# Tuning a minibinder against a C-deglycosylation enzyme

The target is the beta subunit of a C-deglycosylation enzyme from Bacillota.

Target sequence: MLEANVIQYRGFHNMEENGRIVGFQICVRSDYYRGIWLSQLRPGKVVVDGVTYPKEQVHWEINHREYTVEELAEASDAFWRITDVAALKIYQEGGLAQGFHDVSVRFAASCSYMPPFLDQFDENGDSCSFHGGTYTREHMVIV

Starting minibinder: GRQEAIRAFHAMMKAHDRGIRAIIDAMDPPDEELIERVQAAFDALMQSAMAEFVAFLKELDNQ

This is the structural model for those sequences.
């Protein structure tokens, strides 16, 4: 059962490869009521405890496939359901320290009926389209 | 102004997204056919609202 919050407590943990912590992940749900075709997805940055991870550092795992930002832009025929999570993966040696973290995630989605002049962008050129924005969750726990 | 109207419309659409998501989440167990019907109904509503808002902005630009 997904939580009402876009950012999920479940799936917030460090990632291990061969006994080493290679990074961490954050799970989010689609905020667009229909779900999101990956061609509609506008990925953004992640901020953890004031440390910014630009969108190019964030890999999206959707439907058991991991995408870079460039691969998301080229994806076709892939759909992120409103009932499914995406795992946002950040590869950083050592991951996050045990304890509490404040997490912020930015992403948006365009829709087929949105004219371009309503597809909003910030000063960095990142989309702030109708279905999206910045989502925050405090006191996320790494065990 | 025009910018304020766009921001207000954007905020309204995000509020609708949250409400629709809550409706879908209240289904226990999830009913995929009903989810699709709710989504389709809201698609029609959102397309209509967007069309009306675009028409409003065009009229505003012509004044």
């Amino acid at each position: 059962m997904l939580e009402a919050n876009v950012i999920q407590y479940r799936g917030f943990h460090n990632m291990e490869e061969n006994g080493r912590i290679v990074g961490f992940q954050i799970c989010v749900r689609s905020d667009y009521y229909r779900g999101i075709w990956l061609s509609q997805l506008r990925p953004g940055k992640v901020v953890v405890d004031g440390v910014t991870y630009p969108k190019e550092q964030v890999h999206w795992e959707i439907n058991h496939r991991e995408y870079t930002v460039e691969e998301l832009a080229e994806a076709s025929d892939a759909f992120w359901r409103i009932t499914d999570v995406a795992a946002l993966k950040i590869y950083q040696e050592g991951g996050l320290a045990q304890g509490f973290h404040d997490v912020s995630v930015r992403f948006a989605a365009s829709c087929s009926y949105m004219p371009p002049f309503l597809d909003q962008f910030d000063e960095n050129g990142d989309s702030c389209s109708f279905h999206g924005g910045t989502y925050t969750r405090e006191h996320m726990v790494i065990v | 102004g025009r910018q304020e109207a766009i921001r207000a419309f954007h905020a309204m659409m995000k509020a609708h997204d949250r409400g629709i998501r809550a409706i879908i989440d209240a289904m226990d167990p999830p009913d995929e056919e009903l989810i699709e019907r709710v989504q389709a109904a809201f698609d029609a509503l959102m397309q209509s609202a967007m069309a009306e808002f675009v028409a409003f902005l065009k009229e505003l630009d012509n004044q």

All structures and binding changes described here are computed predictions, not lab measurements.

## The surfaces around target Tyr113, Tyr33 and Phe130

What does Q47A do on the binder's second helix? Predicted affinity stays about level with the starting design, which remains the current lead. Gln47 rests against target Tyr113, and alanine gives up that contact, so it appears dispensable.

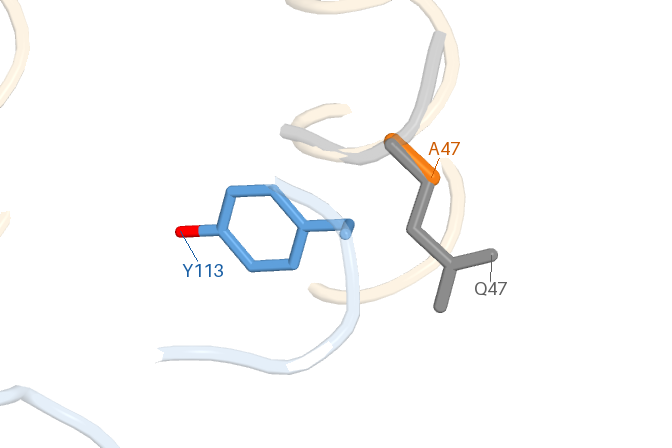
Q47A beside target Tyr113, with the old side chain in gray, the new one in orange and the target in blue. Dashes in these pictures mark polar contacts in a single prediction; the text goes by what most predictions agree on, which may be fewer bonds.

How does Q39M fare, two turns back along the same helix? The mutant comes out behind in the prediction. Gln39 hydrogen-bonds to the backbone of target Tyr33 and leans on target Arg34. Methionine lacks the amide for that bond, a plausible cause, though the mutant's placement is too uncertain to tell.

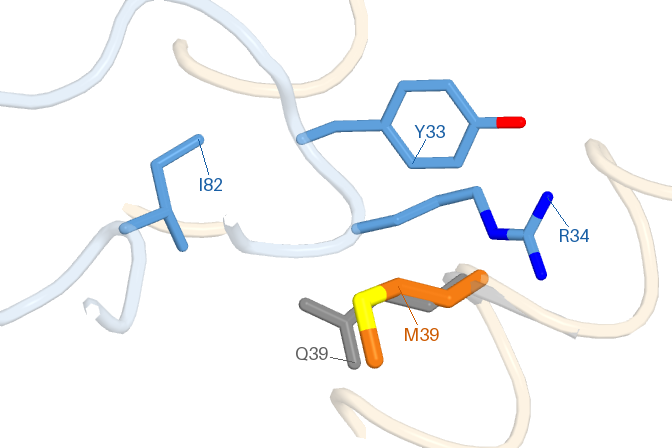
Q39M with target Tyr33, Arg34 and Ile82.

What if M50V shortens a side chain on helix 2? Computed binding is essentially unchanged. Met50 spans a hydrophobic patch of target Tyr113, Met114, Pro115, Leu118 and Phe130. Valine reaches only Tyr113, Met114 and Pro115, which seems to be enough.

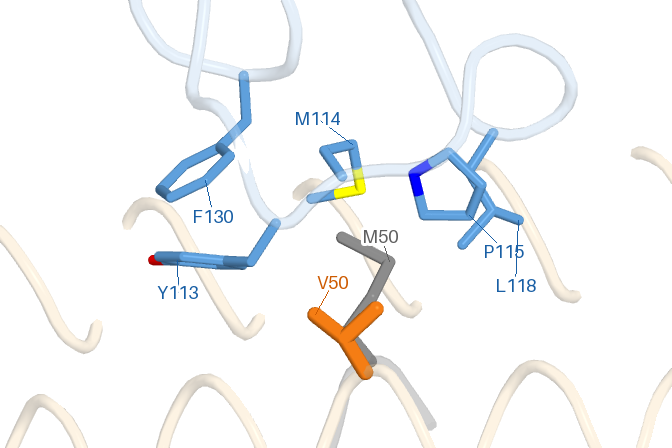
M50V with target Tyr113, Met114, Pro115, Leu118 and Phe130.

Does the same swap on helix 1, M13V, matter? The prediction is roughly a tie. Either side chain lies against target Phe130, and a new contact between binder His16 and target Tyr33 brings no evident benefit.

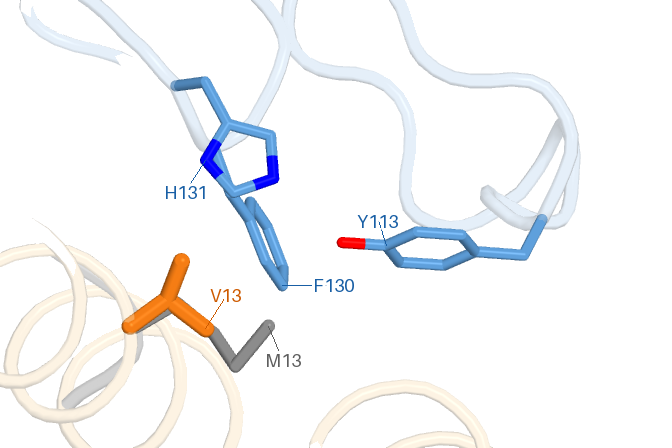
M13V near target Tyr113, Phe130 and His131.

## Around target Arg29 and Arg34

What happens when R21D reverses a charge on helix 1? Predicted affinity is far lower. Arg21 touches target Arg29 and Ile82 and hydrogen-bonds to the backbone of target Asp31. An acid might seem a better neighbor for Arg29, yet the mutant cannot be placed reliably. Aspartate may be too short to fill the site, and Asp31 may repel it.

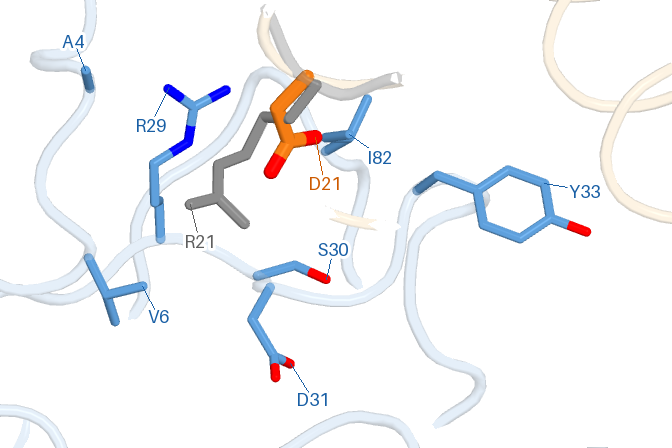
R21D laid onto the earlier design's pose, near target Arg29, Asp31, Tyr33 and Ile82.

And an aromatic ring there, with R21F? This mutant runs about even with the current lead. Phenylalanine gives up the hydrogen bond but lies against target Arg29, Asp31, Tyr32, Tyr33 and Ile82. Together, the two mutants suggest that bulk and reach matter more here than positive charge.

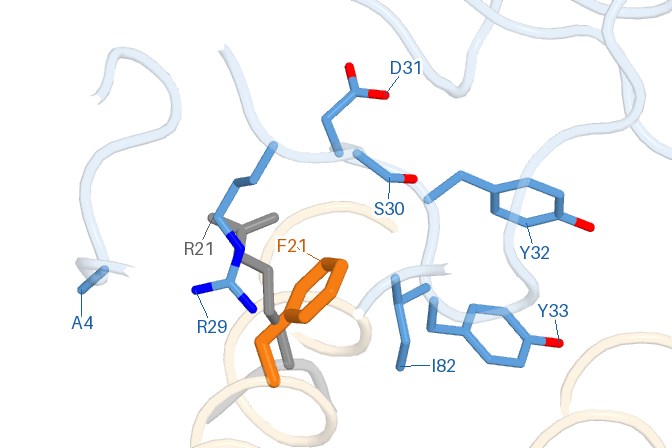
R21F among target Arg29, Asp31, Tyr32, Tyr33 and Ile82.

What comes of adding an acid to helix 2 with A40D? Computed binding holds steady. Ala40 has no consistent partner, whereas aspartate forms a salt bridge with target Arg34. Losses elsewhere may offset it, as binder Met50 and Phe53 both lose touch with target Leu118.

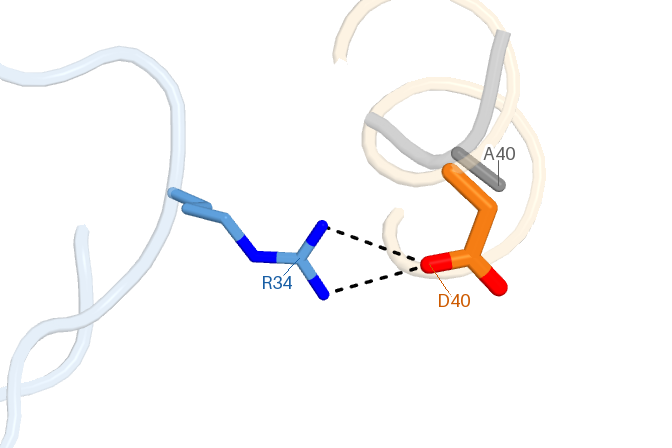
A40D beside target Arg34.

How about an acid one position earlier, Q39D? It is expected to reduce affinity. Although target Arg34 is nearby, no trustworthy bound arrangement emerges. Both methionine and aspartate fall short here, which suggests that glutamine's length and amide together suit the backbone of target Tyr33.

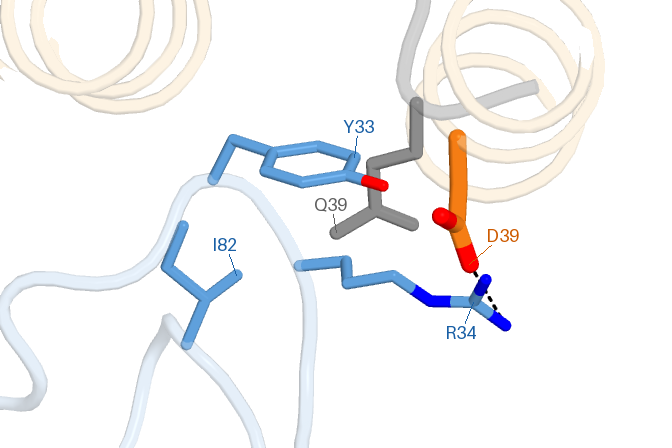
Q39D with target Tyr33, Arg34 and Ile82.

## The target stretch from Tyr113 to Gly132

Does F9I, on helix 1, change the picture? Predicted affinity hardly moves. Isoleucine meets target Phe130 just as Phe9 does, so an aromatic ring seems unnecessary at this position.

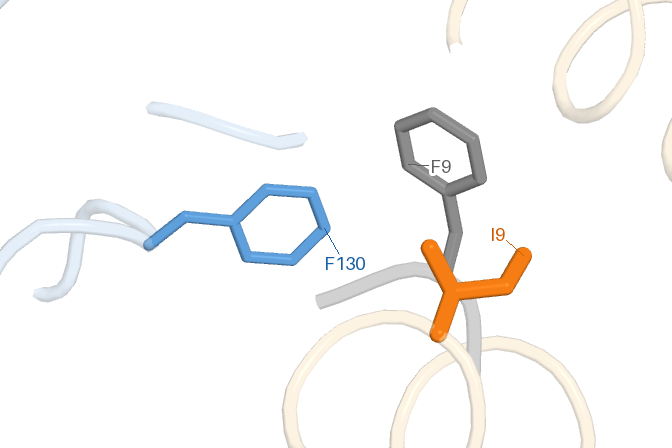
F9I next to target Phe130.

What about V54I, toward the end of helix 2? It comes out neither ahead nor behind in the prediction. Val54 touches target Phe117, while isoleucine touches target Pro115 instead, trading one hydrophobic contact for another.

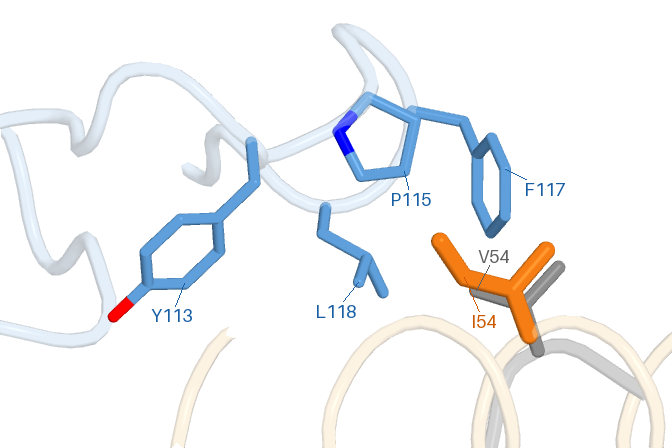
V54I near target Tyr113, Pro115, Phe117 and Leu118.

How does the interface respond to M50K? Computed binding goes down. The mutant's position on the target is uncertain, but lysine would bring a charge into the hydrophobic patch that Met50 covers. Since the smaller valine is tolerated, the cost of burying that charge is the likely problem.

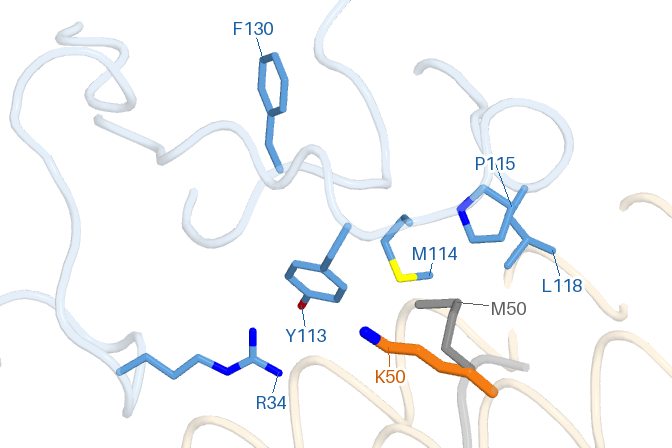
M50K with target Tyr113, Met114, Pro115, Leu118 and Phe130.

What follows from removing a helix 2 ring with F53I? Predicted affinity is much the same, so the starting design is still the current lead. Isoleucine loses the contact Phe53 makes with target Leu118. That contact may be minor, or a new hydrogen bond from binder His10 to the backbone of target Gly132 may compensate.

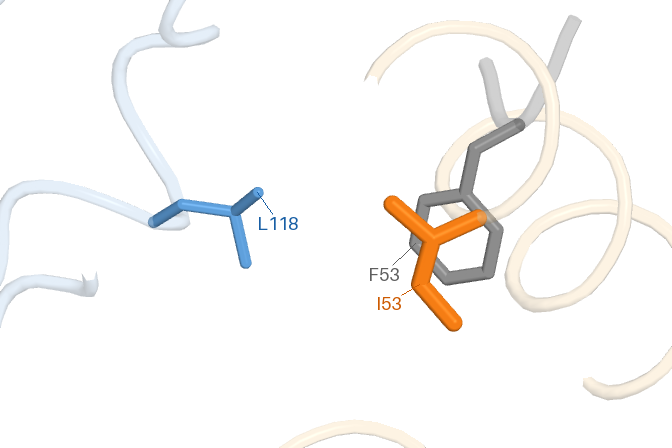
F53I beside target Leu118.

What does M13R do in the middle of helix 1? It comes out ahead in the prediction and becomes the current lead. Where Met13 rests on target Phe130, arginine lies along target Met114 and Ser129 and hydrogen-bonds to the backbone of Cys128 and Ser129. Binder Gln3, Ile6 and Arg7 also engage target Gln120, while binder Phe9 and His10 leave Phe130. Arginine's long side chain can donate hydrogen bonds to a loop's exposed carbonyls, which neither methionine nor valine can do, and this probably explains the gain.

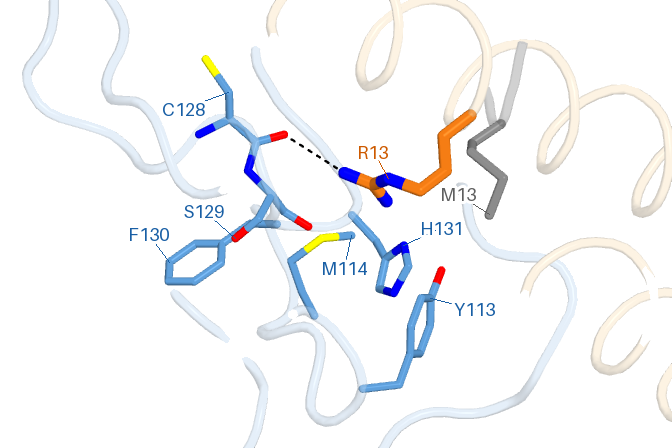
M13R among target Met114, Cys128, Ser129 and Phe130.

With Arg13 in place, how does V54L compare? Predicted affinity is higher, and the mutation joins the current lead. Leucine keeps valine's partner, target Phe117, and binder Lys14 gains a contact with target Cys128. Leucine branches farther from the backbone than valine or isoleucine, so it may fit the ring better and favor the helix. Isoleucine was tried without Arg13, however, so that comparison is imperfect.

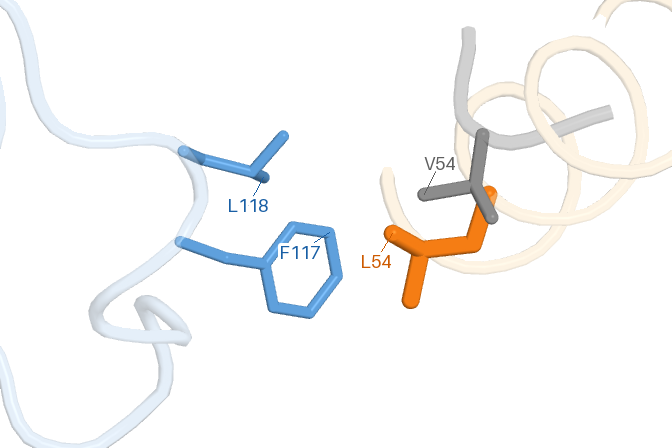
V54L with target Phe117 and Leu118.

## Both helices at target Tyr33

What if F42G removes a helix 2 side chain altogether? Computed binding goes up sharply, and the current lead now carries M13R + V54L + F42G. Phe42 presses against target Tyr33, which glycine only grazes, and salt bridges from binder Glu32 to target Arg81 and binder Glu36 to target Arg34 disappear. These contacts do not explain the gain, and glycine usually destabilizes helices. One possibility is that the phenyl ring crowds Tyr33.

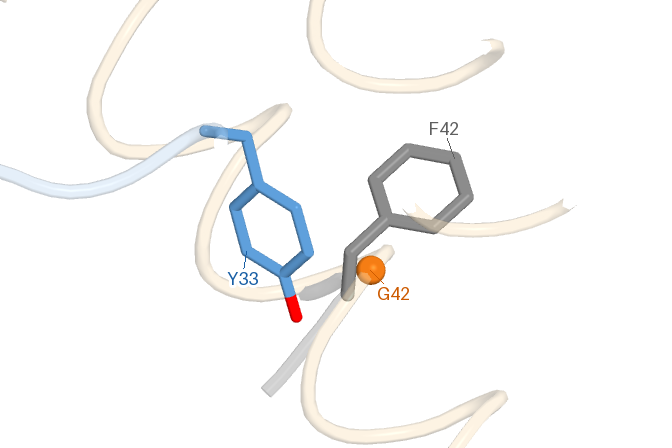
F42G beside target Tyr33.

Across on helix 1, what is the effect of D17P? It falls far behind in the prediction, so Asp17 stays. Proline keeps aspartate's contacts with target Tyr32 and Tyr33 and adds His131. However, binder Gln3 and Ile6 lose contacts with target Gln120, as does binder His10 with target Cys128. Proline lacks the backbone NH a helix relies on, so it may distort helix 1 and loosen its N-terminal half.

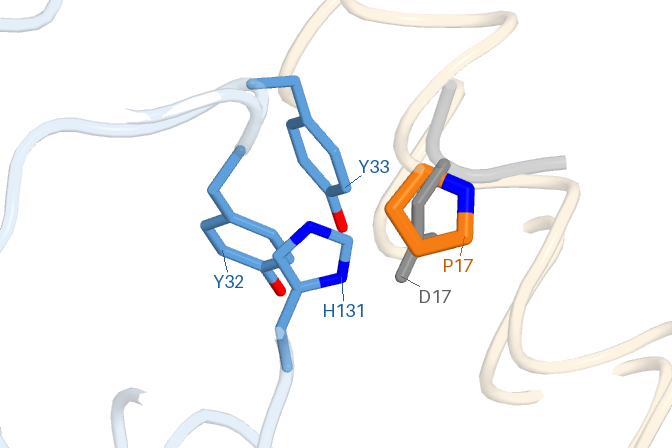
D17P with target Tyr32, Tyr33 and His131.

## The whole interface

The best design overall is M13R + F42G + V54L, with a confidently modelled interface and a predicted affinity far higher than the starting design's.

Its sequence: GRQEAIRAFHAMRKAHDRGIRAIIDAMDPPDEELIERVQAAGDALMQSAMAEFLAFLKELDNQ

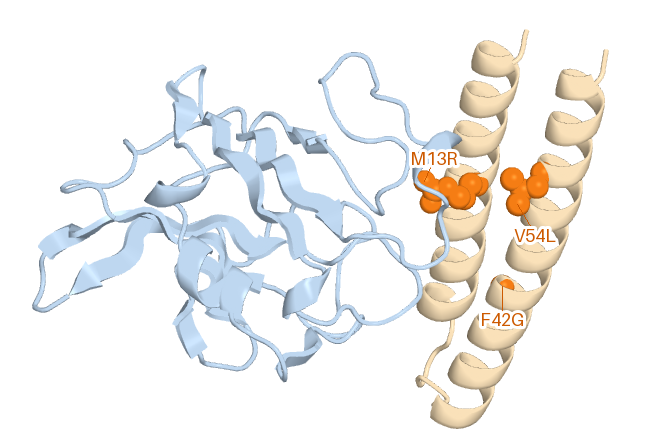
The final complex, with the target in pale blue, the binder in pale orange and the side chains that differ from the start as orange spheres.

On helix 1, the predictions favor a long hydrogen-bond donor at position 13, where arginine reaches the backbone of target Cys128 and Ser129. Position 21 suits a large side chain, arginine or phenylalanine, against target Arg29 and Ile82.

On helix 2, they favor glutamine at 39 for the backbone of target Tyr33, and glycine over phenylalanine at 42 beside that same tyrosine. Position 50 calls for a nonpolar side chain, methionine or valine, on target Tyr113, Met114 and Pro115, while position 54 does best with leucine against target Phe117. Binder positions 9, 40, 47 and 53 each tolerate the one substitution tried in the starting design.

The predictions argue against proline at 17, aspartate at 21, methionine or aspartate at 39, and lysine at 50. A nearby target arginine is not reason enough to add an acid, since none of the aspartates introduced here raises predicted affinity.